A Nanobody on the Spore Protein Tlp, One Mutation at a Time

Our target today is Tlp, a small, acid-soluble spore protein, and the sequence we work with may be one domain of it. Our binder is a nanobody, a single antibody domain that usually reaches its partner through three loops, CDR1, CDR2 and CDR3.

The target sequence: MAKRDDRSNNPERIENIIGNTLQNMDEARDYAKAHSEELSEEEKQEIEQKNERREQSIDGLREELKDEVNDQKNNS

The starting nanobody: EVQLVESGGGLVQAGGSLRLSCVASGITIDDSGLAWYRQPPGNERDWVATIYRRVTSYADSVKGRFTVSRDNAKNTLYLQMNSLEPEDTATYYCWDYFTRIWGQGTLVTVSS

Computed backbone of the complex, before any changes:
Amino acid sequence: MAKRDDRSNNPERIENIIGNTLQNMDEARDYAKAHSEELSEEEKQEIEQKNERREQSIDGLREELKDEVNDQKNNS
Amino acid sequence: EVQLVESGGGLVQAGGSLRLSCVASGITIDDSGLAWYRQPPGNERDWVATIYRRVTSYADSVKGRFTVSRDNAKNTLYLQMNSLEPEDTATYYCWDYFTRIWGQGTLVTVSS
């Protein structure tokens, strides 16, 4: 893992990014359901594909969070 | 083994209140992204509310009426439902985004 020395990588910031990404996923699903009759199948697929990428992003952020917590223990 | 067990469902009059619980084992709910979903009879599961750390979010249909929360000491997720309407009738499930485990569900029936 590359060395991190930036305030943007502290655990609280990473946690907020994960939380906001979960919120975006849920809101996208809720939108797609509310507008199901006016959305094309292609548009519905695009929403689901974006949510799949959000899931992958969350997996990476969770690993980064573990690394950041470990780095803080080693630096104290 | 990860398990989520919902409880607190039942029959309630319109305008009433009910609090659901979701007890987790095999995970620490403070470290998890958790949600409530509901499945009205004969329909798909609908998102209700999500909590992760200090971030909460709600579906438009429940905003101002429902509150998601957790008790880390009891490893339990809660859903406080106020001003219940017949349209809130559903089986309510808790969901863990990280392990992708559903609970078994608890039935809520709201009568007029």

I number both chains sequentially from the first residue shown, so the nanobody numbers will not match the usual antibody schemes. The structures and the outcomes I describe are all computed, and any effect on binding remains an estimate until an experiment confirms it.

Let's look at how the starting design sits. It lies against helices of the target, and that surface is rich in acidic residues, with a few greasy ones between them. CDR2 does much of the work. The binder's Tyr52 rests on Glu15, Ile18, Gly19 and Leu22 of the target. Beside it, the binder's Arg53 forms a salt bridge with Glu15, Arg54 lies on Glu12 and hydrogen-bonds to Asn16, Val55 sits on Gly19, Ser57 touches Gln23, and Thr50 hydrogen-bonds to Asp26. From the framework, the binder's Glu44 and Asp46 pair with the target's Lys33, while Trp47 covers Asp26 and Asp30. From CDR3, Tyr97 meets Leu22 and Asp26, and Phe98 lies on Arg62. One awkward spot is the binder's Asp60, which is close to the target's Asp30, acid near acid.

We change this design step by step, always working from the running best.

We begin in CDR3 with F98R, and this mutation is predicted to strongly destabilize the complex. In the starting design, Phe98 lies against the target's Arg62. With arginine there, the modelling no longer settles on a placement we can trust, so there are no new contacts to read. A likely reason is charge: the mutation trades a greasy ring for a positive group facing another positive group. The starting design stays the running best.

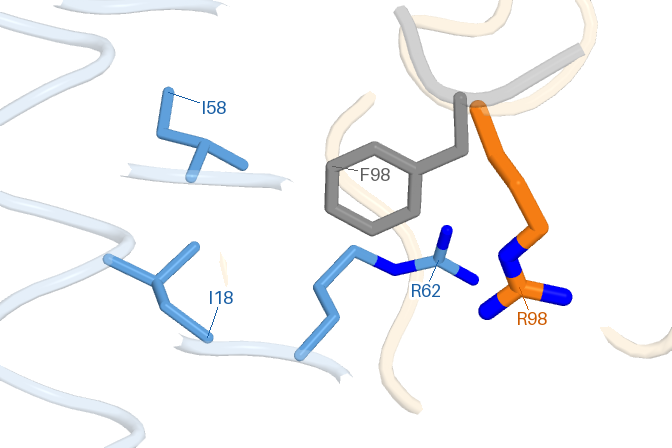
Close-up of F98R laid onto the starting design's pose, with the old side chain in gray, the new one in orange, and the target's Ile18, Ile58 and Arg62 in blue. Only one of the repeated predictions is pictured each time, with dashes for its possible hydrogen bonds; some don't hold up in repeat predictions, and the text doesn't count them.

The next design moves one residue back, to Y97W. Computed binding goes down sharply. Tyr97 of the binder touches the target's Leu22 and hydrogen-bonds to Asp26, so it has a greasy neighbor and an acidic one. Tryptophan is also aromatic, but it is bulkier and lacks tyrosine's hydroxyl, and either difference could matter. Again the model gives no dependable placement, and the running best is unchanged.

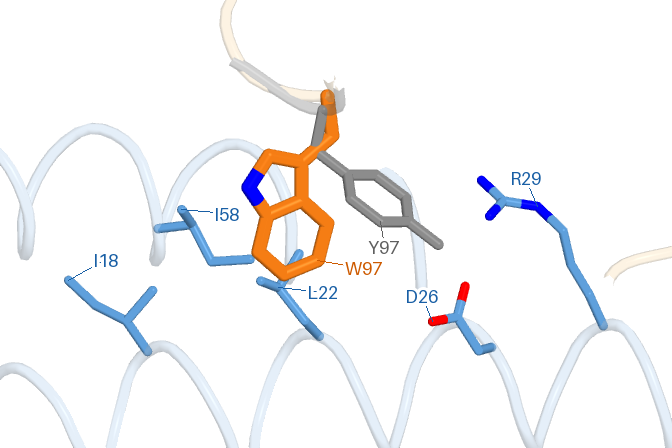
Close-up of Y97W laid onto the earlier design's pose, with the target's Ile18, Leu22, Asp26, Arg29 and Ile58.

At the same position we now try Y97M, which is predicted to be highly damaging. Methionine could in principle still lie against Leu22, but its side chain carries no charge and is a poor partner for Asp26. That may be why the predicted complex loses its definition, though without a reliable pose this stays an inference. We keep the starting design.

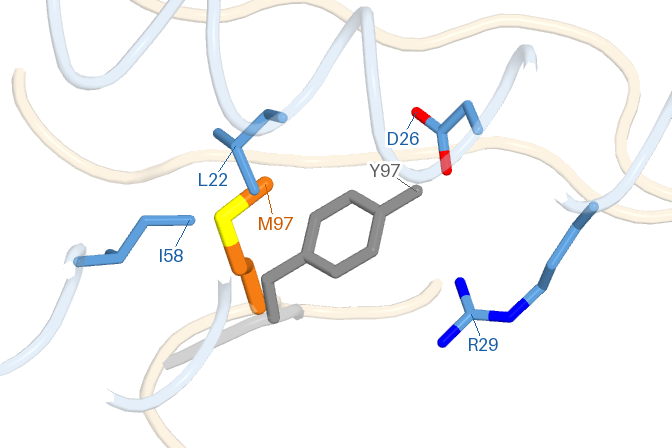
Close-up of Y97M laid onto the earlier design's pose, with the target's Leu22, Asp26, Arg29 and Ile58.

Over to CDR2, with R53K. This mutation is predicted to be beneficial, by a clear margin. Arg53 lies on the target's Glu15 and forms a salt bridge with it, and Lys53 does both of those things too. Swapping one positive side chain for another keeps the charge pairing, so the direct contacts alone don't explain the gain. The one listed difference is elsewhere: the backbone of the binder's Arg45 now hydrogen-bonds to the target's Lys33. That may contribute, but we can't prove it. The design with Lys53 becomes the running best, and what follows builds on it.

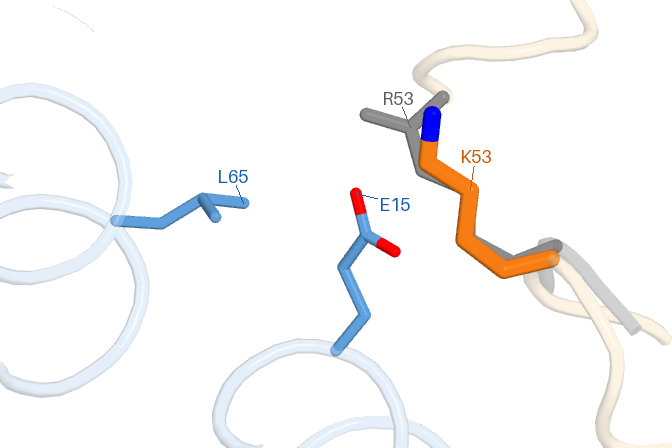
Close-up of R53K, with the target's Glu15 and Leu65.

Next door is Y52M, and here the complex is predicted to be strongly destabilized. Tyr52 is the broadest CDR2 contact, lying across the target's Glu15, Ile18, Gly19 and Leu22. Methionine is greasy but has no ring, and losing that flat aromatic surface is a plausible cause. The model finds no dependable arrangement for this variant, so the design with Lys53 stays in front.

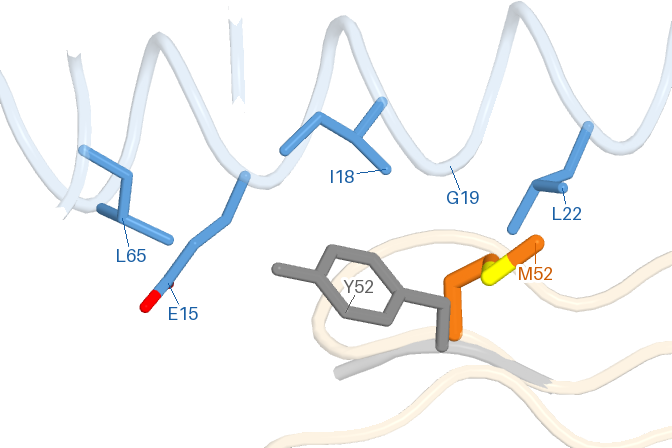
Close-up of Y52M laid onto the earlier design's pose, with the target's Glu15, Ile18, Gly19, Leu22 and Leu65.

Now CDR1, with D30E, a change in the binder's own Asp30 and not the target residue of the same number. It is predicted to be neutral. The aspartate has no steady contact with the target, and neither does the glutamate that replaces it. Both are acidic, and this loop position seems to lie outside the working interface. With nothing gained, the running best stays as it is.

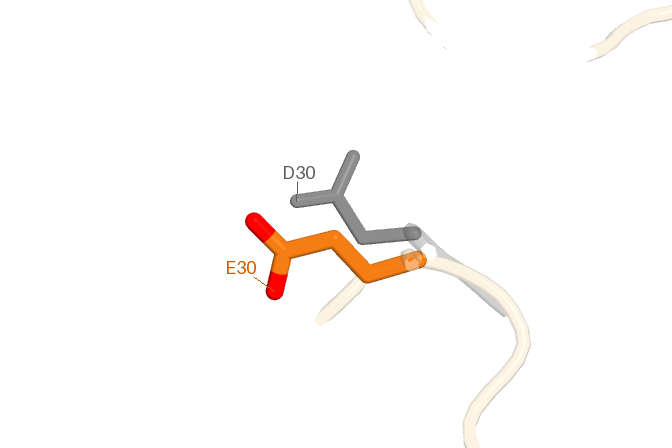
Close-up of D30E, with no target residue close enough to be drawn.

We return to the end of CDR3 with F98Y, the gentlest change we could imagine at this position. Computed binding nonetheless goes down by a large amount. Tyrosine keeps the ring and adds a polar hydroxyl, so that hydroxyl is the natural suspect, perhaps because it is poorly accommodated where phenylalanine lies on Arg62. The modelled pose can't be trusted, so I hold that explanation loosely. Phe98 is retained.

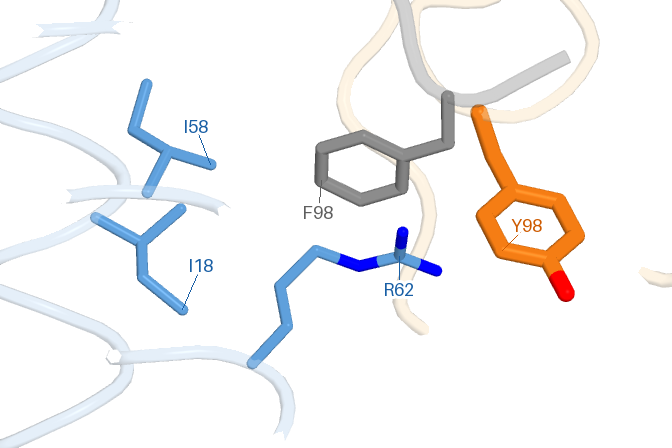
Close-up of F98Y laid onto the earlier design's pose, with the target's Ile18, Ile58 and Arg62.

The same kind of question, in reverse, comes from Y52F, which removes a hydroxyl and keeps the ring. This one is predicted to be deleterious, though less severely than Y52M. Phe52 still covers Glu15, Ile18, Gly19 and Leu22 of the target, exactly the set that Tyr52 covers. The listed contacts therefore don't account for the loss. All we can say is that the hydroxyl appears to help in some way they don't show. Tyr52 stays in the running best.

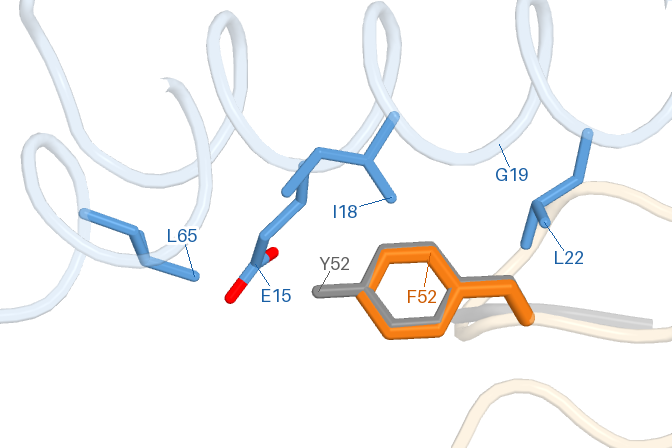
Close-up of Y52F, with the target's Glu15, Ile18, Gly19, Leu22 and Leu65.

Back at position 97 we have Y97S, and it is predicted to destabilize the complex severely. Serine retains a hydroxyl, so a polar contact with Asp26 is conceivable, but it is far too small to replace tyrosine's contact with Leu22. Size is the simplest explanation. No trustworthy pose emerges, and the running best does not change.

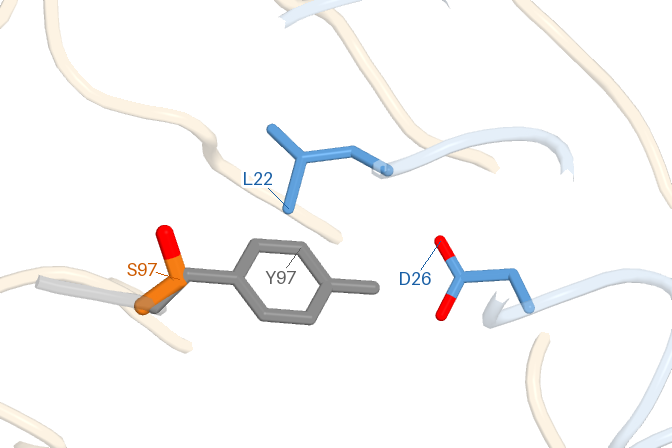
Close-up of Y97S laid onto the earlier design's pose, with the target's Leu22 and Asp26.

Y52V puts a small, branched, greasy residue in the middle of CDR2. The mutation is predicted to be very damaging. Valine can't span the area that Tyr52 covers from Glu15 to Leu22, and it has neither ring nor hydroxyl. As with methionine, the model loses a convincing placement, and the tyrosine stays.

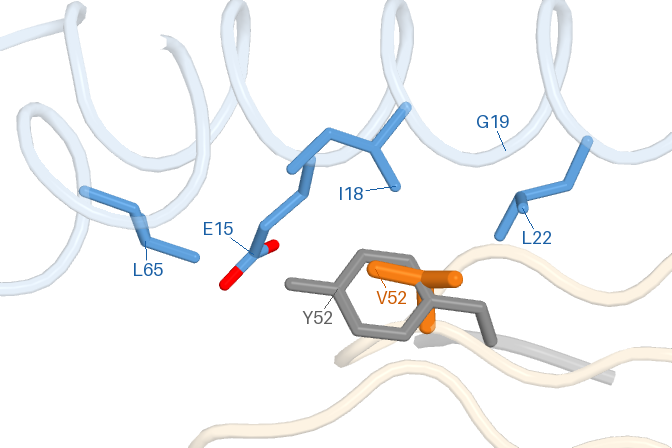
Close-up of Y52V, with the target's Glu15, Ile18, Gly19, Leu22 and Leu65.

Further along CDR2 is T56K, and it is predicted to be tolerated, with essentially no change. Thr56 makes only marginal contact with the target's Gln23, and Lys56 finds no steady partner at all. A positive charge might sound attractive against such an acidic protein, but it probably has to reach an acid to be useful. The running best carries on without it.

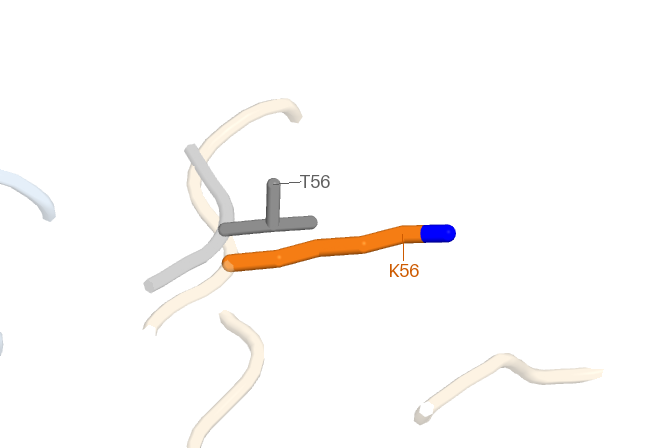
Close-up of T56K, with no target residue close enough to be drawn.

Position 97 comes up again with Y97K, and this design is predicted to be advantageous, again by a clear margin. The lysine still lies against Leu22, and in place of tyrosine's hydrogen bond it forms a salt bridge with the target's Asp26. This suggests a position that wants both reach along a greasy neighbor and a positive charge for the acid. Tryptophan, methionine and serine all lack that charge. The running best now carries R53K/Y97K.

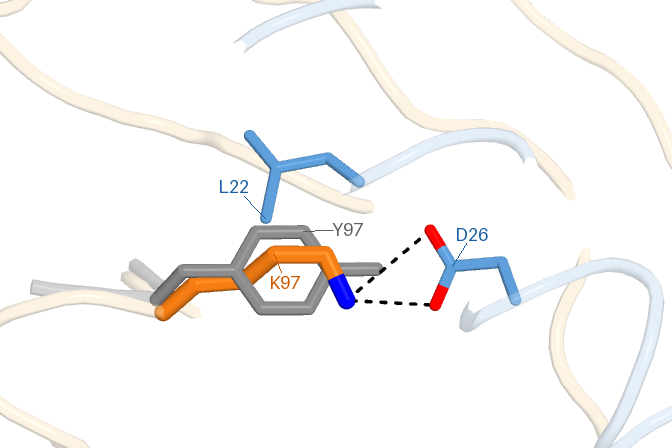
Close-up of Y97K, with the target's Leu22 and Asp26.

From here we take V55R, in CDR2. It is predicted to be strongly destabilizing. Val55 is a compact residue sitting on Gly19 of the target, and arginine is much larger and charged, so it probably doesn't fit there. In the model the binder shifts on the target, and Arg55 ends up without a steady contact. The binder's Arg54 loses its contacts with Glu12 and Asn16, and the backbone hydrogen bond from Arg45 to Lys33 goes as well. Val55 is kept.

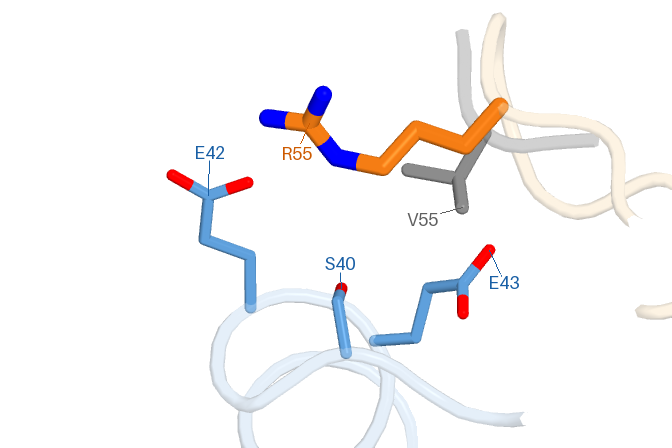
Close-up of V55R with the earlier binder laid onto the new pose, with the target's Ser40, Glu42 and Glu43.

One more look at position 98, with F98Q. Computed binding drops heavily. In the running best, Phe98 lies on Leu22, Ile58 and Arg62 of the target, a broader footing than it had at the start. Glutamine is polar and has no ring, which makes it a poor match for the two greasy residues. The model offers no reliable pose, and phenylalanine remains.

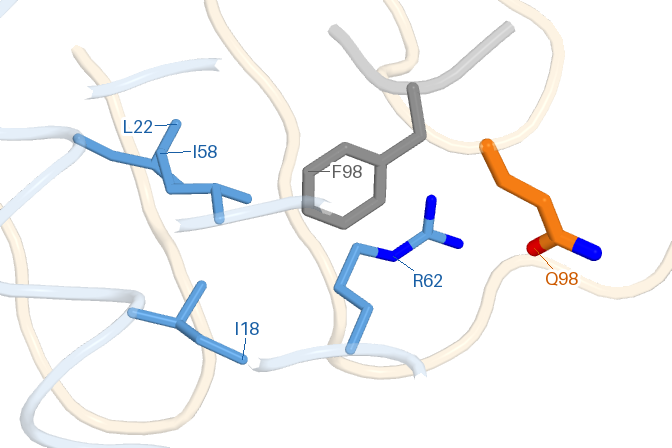
Close-up of F98Q laid onto the earlier design's pose, with the target's Ile18, Leu22, Ile58 and Arg62.

Then R54Y, also in CDR2, which is predicted to be deleterious. In the running best, Arg54 forms salt bridges with Glu12 and Glu15 of the target and hydrogen-bonds to Asn16. Tyr54 keeps a hydrogen bond to Asn16 and lies on it, but an uncharged side chain can't pair with the two glutamates, and that loss is the likeliest reason. The model also brings the binder's Lys97 close to the target's Arg29, two positive charges together. Arg54 stays.

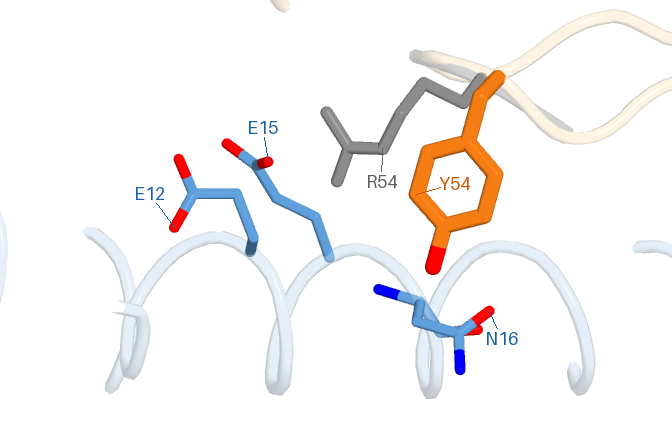
Close-up of R54Y, with the target's Glu12, Glu15 and Asn16.

Finally, V55L, a modest enlargement of one greasy side chain. It is predicted to destabilize the complex, though not as badly as arginine did at this position. Leu55 still sits on Gly19, and the binder's Asp46 gains a contact with Lys33, but the backbone hydrogen bond from Arg45 to Lys33 disappears. The extra bulk may be slightly too much beside Gly19. Valine holds its place.

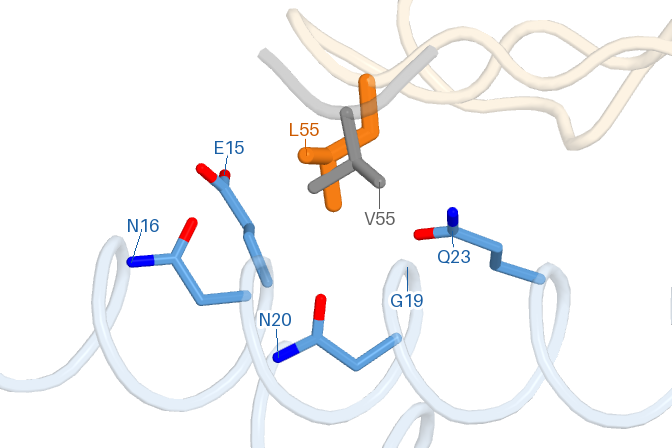
Close-up of V55L, with the target's Glu15, Asn16, Gly19, Asn20 and Gln23.

So the best design overall is the starting nanobody with R53K/Y97K, and its predicted binding is far better than the start's. The interface itself is modelled with only moderate confidence.

The final nanobody: EVQLVESGGGLVQAGGSLRLSCVASGITIDDSGLAWYRQPPGNERDWVATIYKRVTSYADSVKGRFTVSRDNAKNTLYLQMNSLEPEDTATYYCWDKFTRIWGQGTLVTVSS

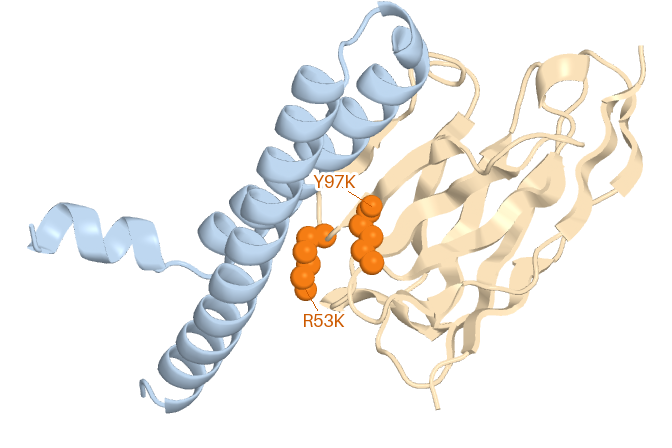
The whole final complex, with the target in pale blue, the binder in pale orange, and the side chains that differ from the start as orange spheres.

What does this target want from a binder? The predictions favor positive side chains that reach its acids. At position 97, lysine serves Asp26 while still lying along Leu22, and the uncharged replacements tried there all fall well short of the original tyrosine. At 53, a positive residue pairs with Glu15, and lysine is preferred to arginine for reasons the contacts leave open. At 54, arginine answers Glu12 and Glu15, and tyrosine is a weaker substitute.

Between those charges, the predictions favor a close greasy fit. Position 52 wants an aromatic ring, ideally tyrosine's, over Ile18, Gly19 and Leu22. Position 98 wants phenylalanine, since even tyrosine is heavily penalized. Position 55 wants something as compact as valine against Gly19.

What should we avoid? Adding bulk at 55, polar groups at 98, and small or ringless side chains at 52. Nor should we expect much from changes at 30 or 56, where the mutations tried had no steady contact and made no real difference. The binder's Trp47, Thr50, Asp46 and Ser57 also touch the target in the final model, but none of them was varied, so how much they matter is still an open question.